Researcher: The target is Pet54, a protein from the yeast Saccharomyces cerevisiae.

Its sequence: MKASSKAIKLVLDHLKSTGRVLGSVESGNSATISEKTASVNKQQQLQEKKPSVLQYRSYNPYLVKEDFLSILPENLYKKRGQFTNELDFQLMKVRDPKYFQFKDQYYLFFNDYNSLTEYIKLTKHSRINKIRVKMTPLAQPLPTLLTKLQRYSKNLYNAFRSSEQYFEGLNEKVDVSGEFTTNQLRSILDSVEEIENKSVLVWNIPTKLRSHDILNYFWFYNIRSSFKIYWDDEMKRNLRFISFENSHDAYRFKRNYHGLLAKELLTLSEKGDAADYSLEMDDSKILIEHLSE

The starting design, a three-helix minibinder of 102 residues: SDEVRYLLERARFLLFYAQWLIRFAEYFADQGDYEEAIELFNEALEILERALDLLDRARKKAEELGDPSLAEKIRDLMKEARERLEEAEELIQRAEQKLKEK

This is the structural model for those sequences.
């Protein structure tokens, strides 16, 4: 019976909507921008160097590109070739650059501003999962956006390579002087997507397991890098970054271990010692997020 | 100051973790496993209470350093965290009621 599950989901969605953290500052929504002309729009774009990026705020971390395509009018949606050429965009889940945690927002990167404005026009009355969409052009200047993306990209790339590079790189300055180009933006987005496809965040792997233990226990998965991003000794909770040589192993790892008890994870390992396993394990669940989904 | 920044960083980490616990509780509740959902909600409550303690300590330190603007921002975040905590307590009560109905 699923009726109680739906009611619980609605209450949980409300709880998620009110559970913003300090780093999740919502931008104000001004819906009164209706007086601009075509000539003014061109002048603004040249003078302000606005990126062709839409911001969509949502507490749902599971949205994919199809969710944003499916809200277009049906006749335009079913002509995929035309949408690919005119309204093509790249979707990015916005994440904190230190802990890679979802920040309750998505960016849609369009090829040009006309495509952005047409998407807004076509979707202004649409809903995703019964929630009215509100697509807001990103107000930040292009250099500010570039700096944020470069910081995220650099931290992610360093984490993908090793713990040492990640931690050494956290305080390194990101130099983004000069104008941002469309080719550089695309290159950054593509490299981020490639790494995210091969990476997971894992809560609650037992704190006694070192990086070499992880590599040995999960040798089937071609793990590239594994280390704790953060740990809290008082609460005994940790967040681990794990990257893989390919995306298939990242998906397979999540499929096999998400939601398992930490002690059960060690029992499934070829190198698990049952006596050592039972001595200090708590009942924490292994919680896994794949960065691309 | 370094102490306020440290306390805020710890609180932010715990708030992220509490959010993930709630997401996983939603997963188990969708499967009809209300016992597991309640366990995760109760852990989220414990984590939220600890985050509130860290935020309160950070607020007091910001006031000692003469930064009332920062203290006010921390107070606002504490209010939001308390609202989440109260809502989680309501979810636990509802899930317990659903479990008893079986």
């Amino acid at each position: 019976m699923k009726a109680s599950s739906k009611a619980i989901k609605l209450v949980l969605d409300h709880l998620k909507s009110t559970g913003r953290v300090l780093g999740s500052v919502e931008s104000g929504n001004s819906a009164t921008i209706s007086e601009k002309t075509a000539s003014v729009n061109k002048q603004q774009q040249l003078q302000e160097k606005k990126p062709s990026v839409l911001q969509y705020r949502s507490y749902n971390p599971y949205l994919v590109k199809e969710d944003f395509l499916s809200i277009l009018p049906e006749n335009l949606y079913k002509k995929r070739g035309q949408f690919t050429n005119e309204l093509d965009f790249q979707l990015m889940k916005v994440r904190d650059p230190k802990y890679f945690q979802f920040k309750d927002q998505y960016y849609l990167f369009f090829n040009d501003y006309n495509s952005l404005t047409e998407y807004i026009k076509l979707t202004k009355h649409s809903r995703i999962n019964k929630i009215r969409v509100k697509m807001t052009p990103l107000a930040q200047p292009l250099p500010t956006l570039l700096t944020k993306l470069q910081r995220y990209s650099k931290n992610l790339y360093n984490a993908f390579r090793s713990s040492e590079q990640y931690f050494e790189g956290l305080n390194e300055k990101v130099d983004v002087s000069g104008e941002f180009t469309t080719n550089q933006l695309r290159s950054i987005l593509d490299s981020v997507e490639e790494i995210e496809n091969k990476s997971v965040l894992v809560w609650n792997i037992p704190t006694k397991l070192r990086s070499h233990d992880i590599l040995n226990y999960f040798w089937f998965y071609n793990i590239r890098s594994s280390f704790k991003i953060y740990w809290d000794d008082e609460m005994k909770r940790n967040l681990r970054f794990i990257s893989f040589e390919n995306s298939h192993d990242a998906y397979r790892f999540k499929r096999n271990y998400h939601g398992l008890l930490a002690k059960e994870l060690l029992t499934l390992s070829e190198k698990g010692d049952a006596a050592d396993y039972s001595l200090e394990m708590d009942d924490s669940k292994i919680l896994i997020e794949h960065l691309s989904e | 100051s370094d102490e306020v920044r440290y306390l805020l960083e710890r609180a932010r980490f715990l708030l992220f973790y509490a959010q993930w616990l709630i997401r996983f509780a939603e997963y188990f509740a969708d499967q009809g496993d209300y016992e597991e959902a309640i366990e995760l909600f109760n852990e989220a409550l414990e984590i939220l209470e600890r985050a509130l303690d860290l935020l309160d300590r950070a607020r007091k330190k910001a006031e000692e350093l003469g930064d009332p603007s920062l203290a006010e921002k921390i107070r606002d975040l504490m209010k939001e965290a308390r609202e989440r905590l109260e809502e989680a307590e309501e979810l636990i009560q509802r899930a317990e009621q659903k479990l008893k109905e079986k």

Where does it sit?

Modeller: Mainly its first helix lies across the target's strands and loops, around Tyr99, Trp203 and Leu287. The structures and binding effects here are computed, not measured.

Researcher: Take E36T/I47F/R50K/R57Q/R84K. Binder Glu36 and Arg50 form salt bridges with target Lys285 and Glu234, Ile47 grazes target Met235, Arg84 grazes target Arg20, and Arg57 has no regular partner. How does this candidate stack up against the start?

Modeller: Ahead in predicted binding, so it becomes the incumbent, the design later mutations build on. Phe47 rests against target Met235 and Arg237, Lys50 keeps its bridge, Thr36 retains only packing, and Gln57 and Lys84 are unengaged. The larger ring may help, but five mutations and a shifted pose obscure the cause.

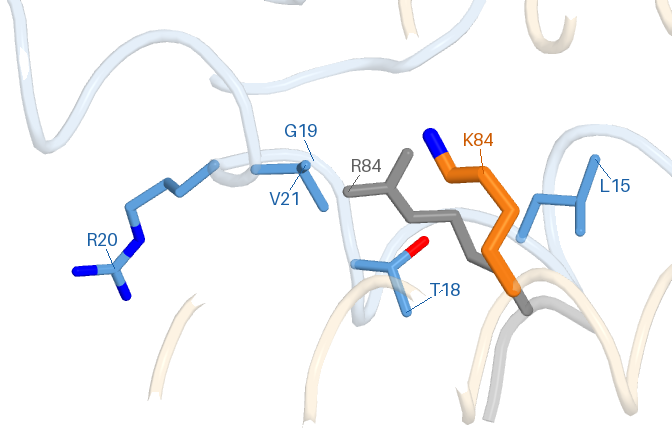
R84K near target Arg20 and Val21, with the old side chain gray, the new orange and target residues blue. Dashes in these pictures mark polar contacts in a single prediction; some don't hold up in repeat predictions, and the text doesn't count them.

Researcher: In helix 1, Glu9 pairs with target Lys98, Tyr17 hydrogen-bonds to target Asn204 and Arg237, and Phe24 lies against target His258 and Leu287. Any binding penalty from E9Q/Y17S/F24M?

Modeller: Yes, a large predicted penalty, so the incumbent stays. No reliable pose emerges. Removing a charge and two rings probably strips away important anchors, though their separate shares are unknown.

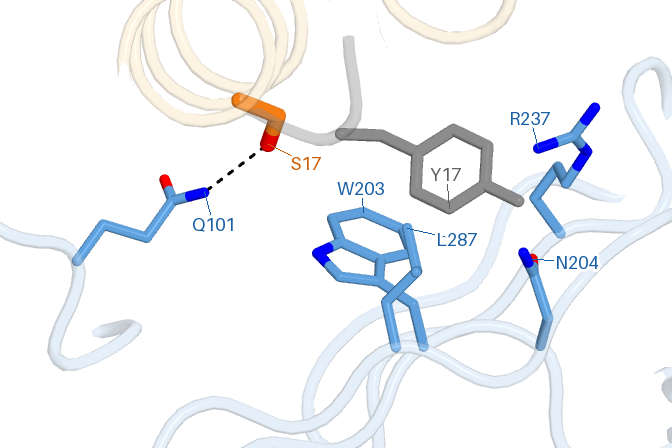
Y17S with target Trp203, Asn204 and Arg237.

Researcher: Binder Arg12 and Glu43 pair with target Glu26 and Arg237, Gln19 brushes target Tyr59 and Asp104, and Tyr27 lacks a partner. Would R12W/Q19W/Y27M/E43D strengthen the grip?

Modeller: No, the modelled grip is far weaker, and the candidate is dropped. Its placement is uncertain; bulky tryptophans might crowd the interface while the shorter aspartate strains a salt bridge.

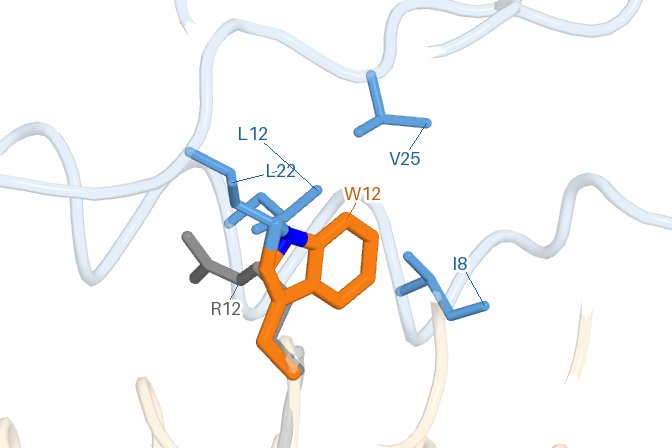
R12W near target Leu22 and Val25, with the old binder overlaid on the new pose.

Researcher: In D30E/F47I/E87L/R94E, only Phe47 has lasting target contacts, with Met235 and Arg237. How does this compare with the incumbent?

Modeller: It is predicted to bind better, and all four mutations carry forward. The pose moves, Ile47 only skims target Met235, and the others remain unengaged. These contacts don't explain the gain.

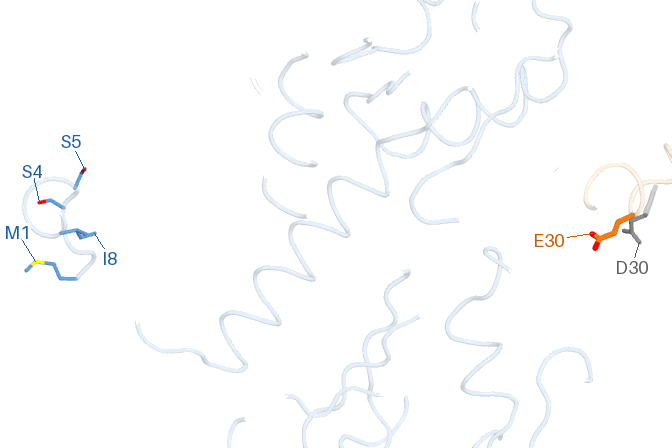
D30E with target Met1, Ser4, Ser5 and Ile8.

Researcher: Binder Phe16 leans on target Tyr99 and Gln101, Phe28 skims target His258, Gly259 and Leu287, and Leu91 has no stable contact. Does F16Y/F28L/L91R cost any binding?

Modeller: No predicted cost, and no bonus, so it isn't kept. Tyr16 hydrogen-bonds to target Glu289 and the Phe102 backbone, but binder Glu9 loses its bond to target Tyr99. Gains and losses may cancel.

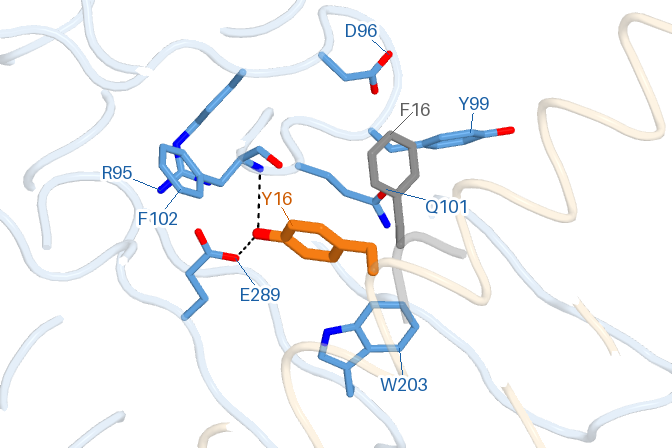
F16Y among target Gln101, Phe102, Trp203 and Glu289.

Researcher: Y6R/F16Y changes the same Phe16 along with Tyr6, which has no target partner. Would that tighten the hold?

Modeller: No, computed binding stays about where it was, and the incumbent remains. Arg6 finds no partner, and Tyr16 meets target Asp96 and Gln101 without those hydrogen bonds, so its hydroxyl seems to add little.

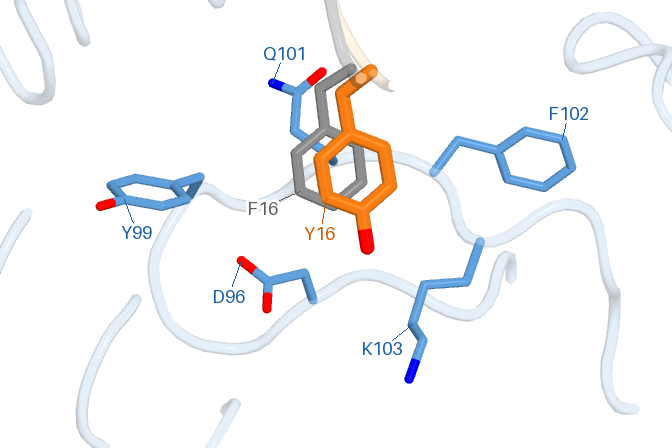
F16Y with target Asp96, Tyr99 and Gln101.

Researcher: How does F16Y alone compare, changing just the ring beside target Tyr99 and Gln101?

Modeller: Roughly level in the predictions, and it isn't adopted. Tyr16 keeps only the Gln101 contact. The position apparently accepts either ring.

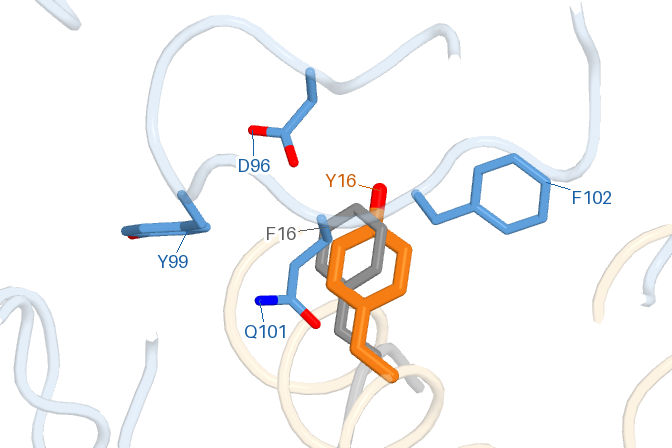
F16Y beside target Tyr99, Gln101 and Phe102.

Researcher: Binder Phe28 lightly touches the target's His258 patch, while Glu30 and Glu94 have no regular contacts. Any penalty from F28L/E30D/E94R?

Modeller: A slight predicted one, so it is set aside. None of the new residues engages the target, and binder Gln19 and Arg23 slip off target Tyr59. That also happens in level candidates, so the cause is unclear.

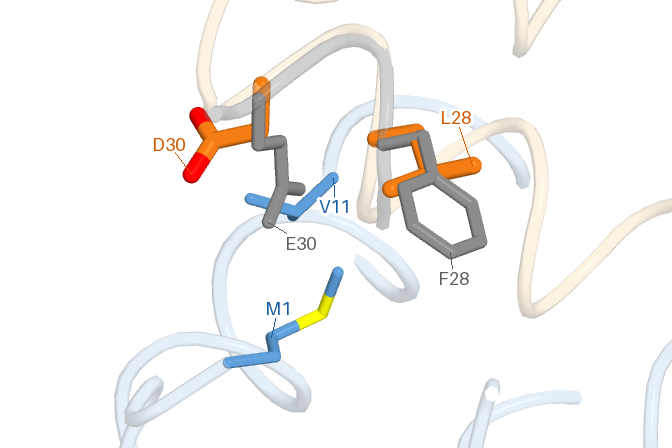
E30D and F28L with target Met1 and Val11, the old binder overlaid on the new pose.

Researcher: Would F16Y/E94R improve the grip, given Phe16 against target Tyr99 and Gln101, and Glu94 unpartnered?

Modeller: No, expected binding hardly moves, and the incumbent stays. Tyr16 keeps both contacts and Arg94 gains none, which fits a neutral exchange.

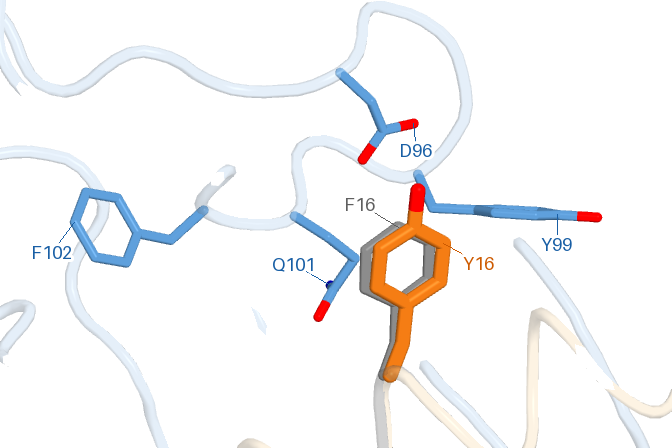
F16Y near target Asp96, Tyr99 and Gln101.

Researcher: F16Y/F28L/E39R/K84R revisits those two phenylalanines. Binder Glu39 grazes target Lys285, and Lys84 has no lasting contact. Where does this candidate stand?

Modeller: Ahead on predicted binding, and it takes over. Arg84 reaches target Tyr59, Tyr16 bonds to target Glu289 and the Phe102 backbone, and Leu28 and Arg39 are unengaged. The level F16Y/F28L/L91R candidate has those bonds too, so Arg39 or Arg84 may matter, though neither is isolated.

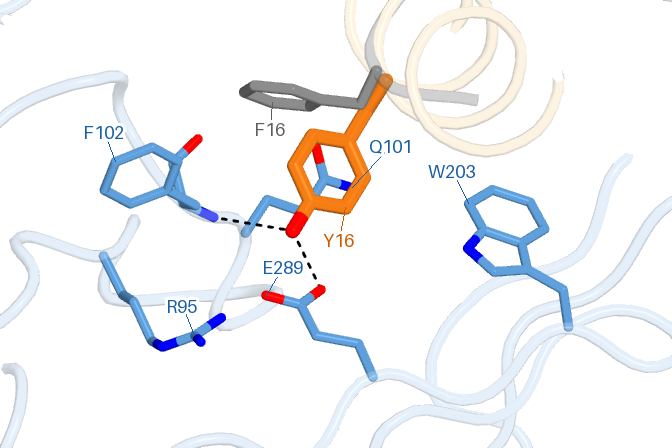
F16Y with target Phe102, Trp203 and Glu289, the old binder overlaid on the new pose.

Researcher: Phe13, in helix 1, nestles against target Trp203, Tyr230 and Leu239. Is there a penalty for F13K?

Modeller: Yes, a large one in the model, so Phe13 stays. Lys13 hydrogen-bonds to target Gln101 but leaves Trp203 and Leu239, and binder Glu9 loses target Lys98 and Tyr99. A charged, flexible chain probably cannot replace a ring on this hydrophobic patch.

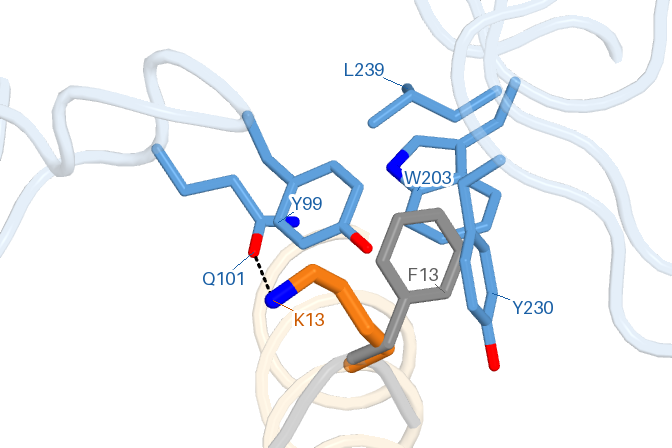
F13K among target Gln101, Trp203, Tyr230 and Leu239.

Researcher: Binder Arg12 and Thr36 now just brush target Gln101 and Lys285, respectively. Would R12H/T36E strengthen binding?

Modeller: Yes, slightly, by prediction, and both are kept. Glu36 restores the salt bridge to Lys285, His12 skims target Gly23 and Val25, and binder Arg39 bonds to the backbone of target Asp283. Charge pairing plausibly helps, although the pose also shifts.

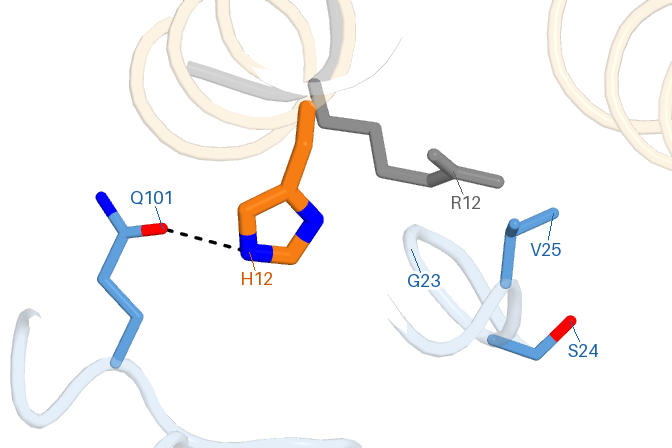
R12H with target Gly23, Val25 and Gln101.

Researcher: Glu80, in helix 3, rests on target Leu22. How does E80G measure up?

Modeller: Behind the incumbent in computed binding, so it is discarded. Gly80 only grazes target Leu15 and Val21, and binder Tyr16 loses its bond to target Phe102. Glycine removes packing surface and may loosen the helix.

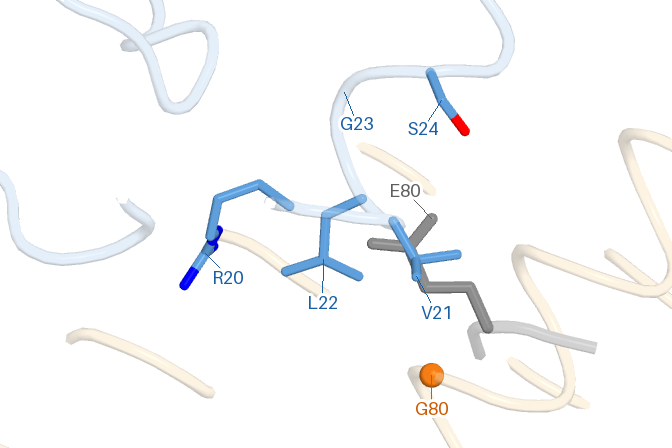
E80G beside target Val21 and Leu22.

Researcher: Binder Trp20 contacts target Tyr62 and Glu289, Leu77 touches target Val25, and Glu83 pairs with target Arg20. Any binding cost from W20K/L77P/E83Q?

Modeller: None predicted, and no bonus either, so the incumbent holds. Pro77 and Gln83 lose their contacts, while Lys20 forms a salt bridge with target Glu289. That bridge may compensate, even though proline usually disturbs helices.

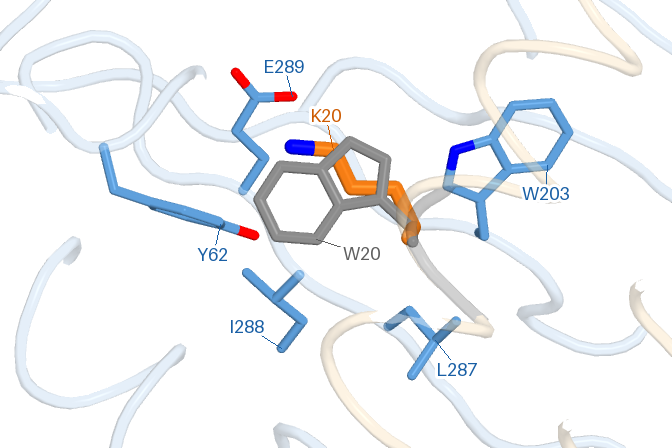
W20K with target Tyr62, Trp203 and Glu289.

Researcher: Which design is best overall?

Modeller: The incumbent after R12H/T36E, predicted to bind far better than the start. Its net mutations are R12H/F16Y/F28L/D30E/E39R/R50K/R57Q/E87L/R94E.

Its sequence: SDEVRYLLERAHFLLYYAQWLIRFAEYLAEQGDYEEAIRLFNEALEILEKALDLLDQARKKAEELGDPSLAEKIRDLMKEARERLELAEELIQEAEQKLKEK

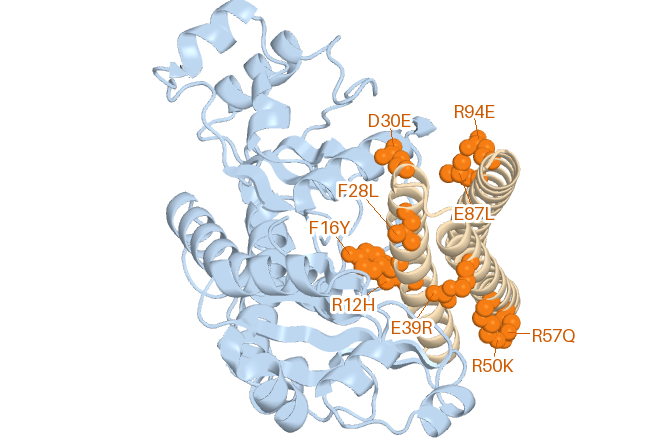
The final complex, with the target pale blue, the binder pale orange and side chains differing from the start as orange spheres.

Researcher: What does this target want from a binder?

Modeller: The predictions favor an aromatic face on helix 1. The clearest case is Phe13, against target Trp203, Tyr230 and Leu239. Tyr17 bonds to target Asn204 and Arg237, and Phe24 covers target His258 and Leu287, though their importance is inferred from a combined change. Position 16 takes phenylalanine or tyrosine, and position 20 appears to tolerate lysine.

Around that face, the favored design matches charges: binder Glu9, Glu36, Glu43 and Glu83 meet target Lys98, Lys285, Arg237 and Arg20, while binder Arg10 and Lys50 meet target Glu234. On helix 3, Glu80 and Arg84 supply packing against target Leu22.

The predictions argue against lysine at 13, glycine at 80, and the combinations that strip the rings from 17 and 24 or put tryptophans at 12 and 19.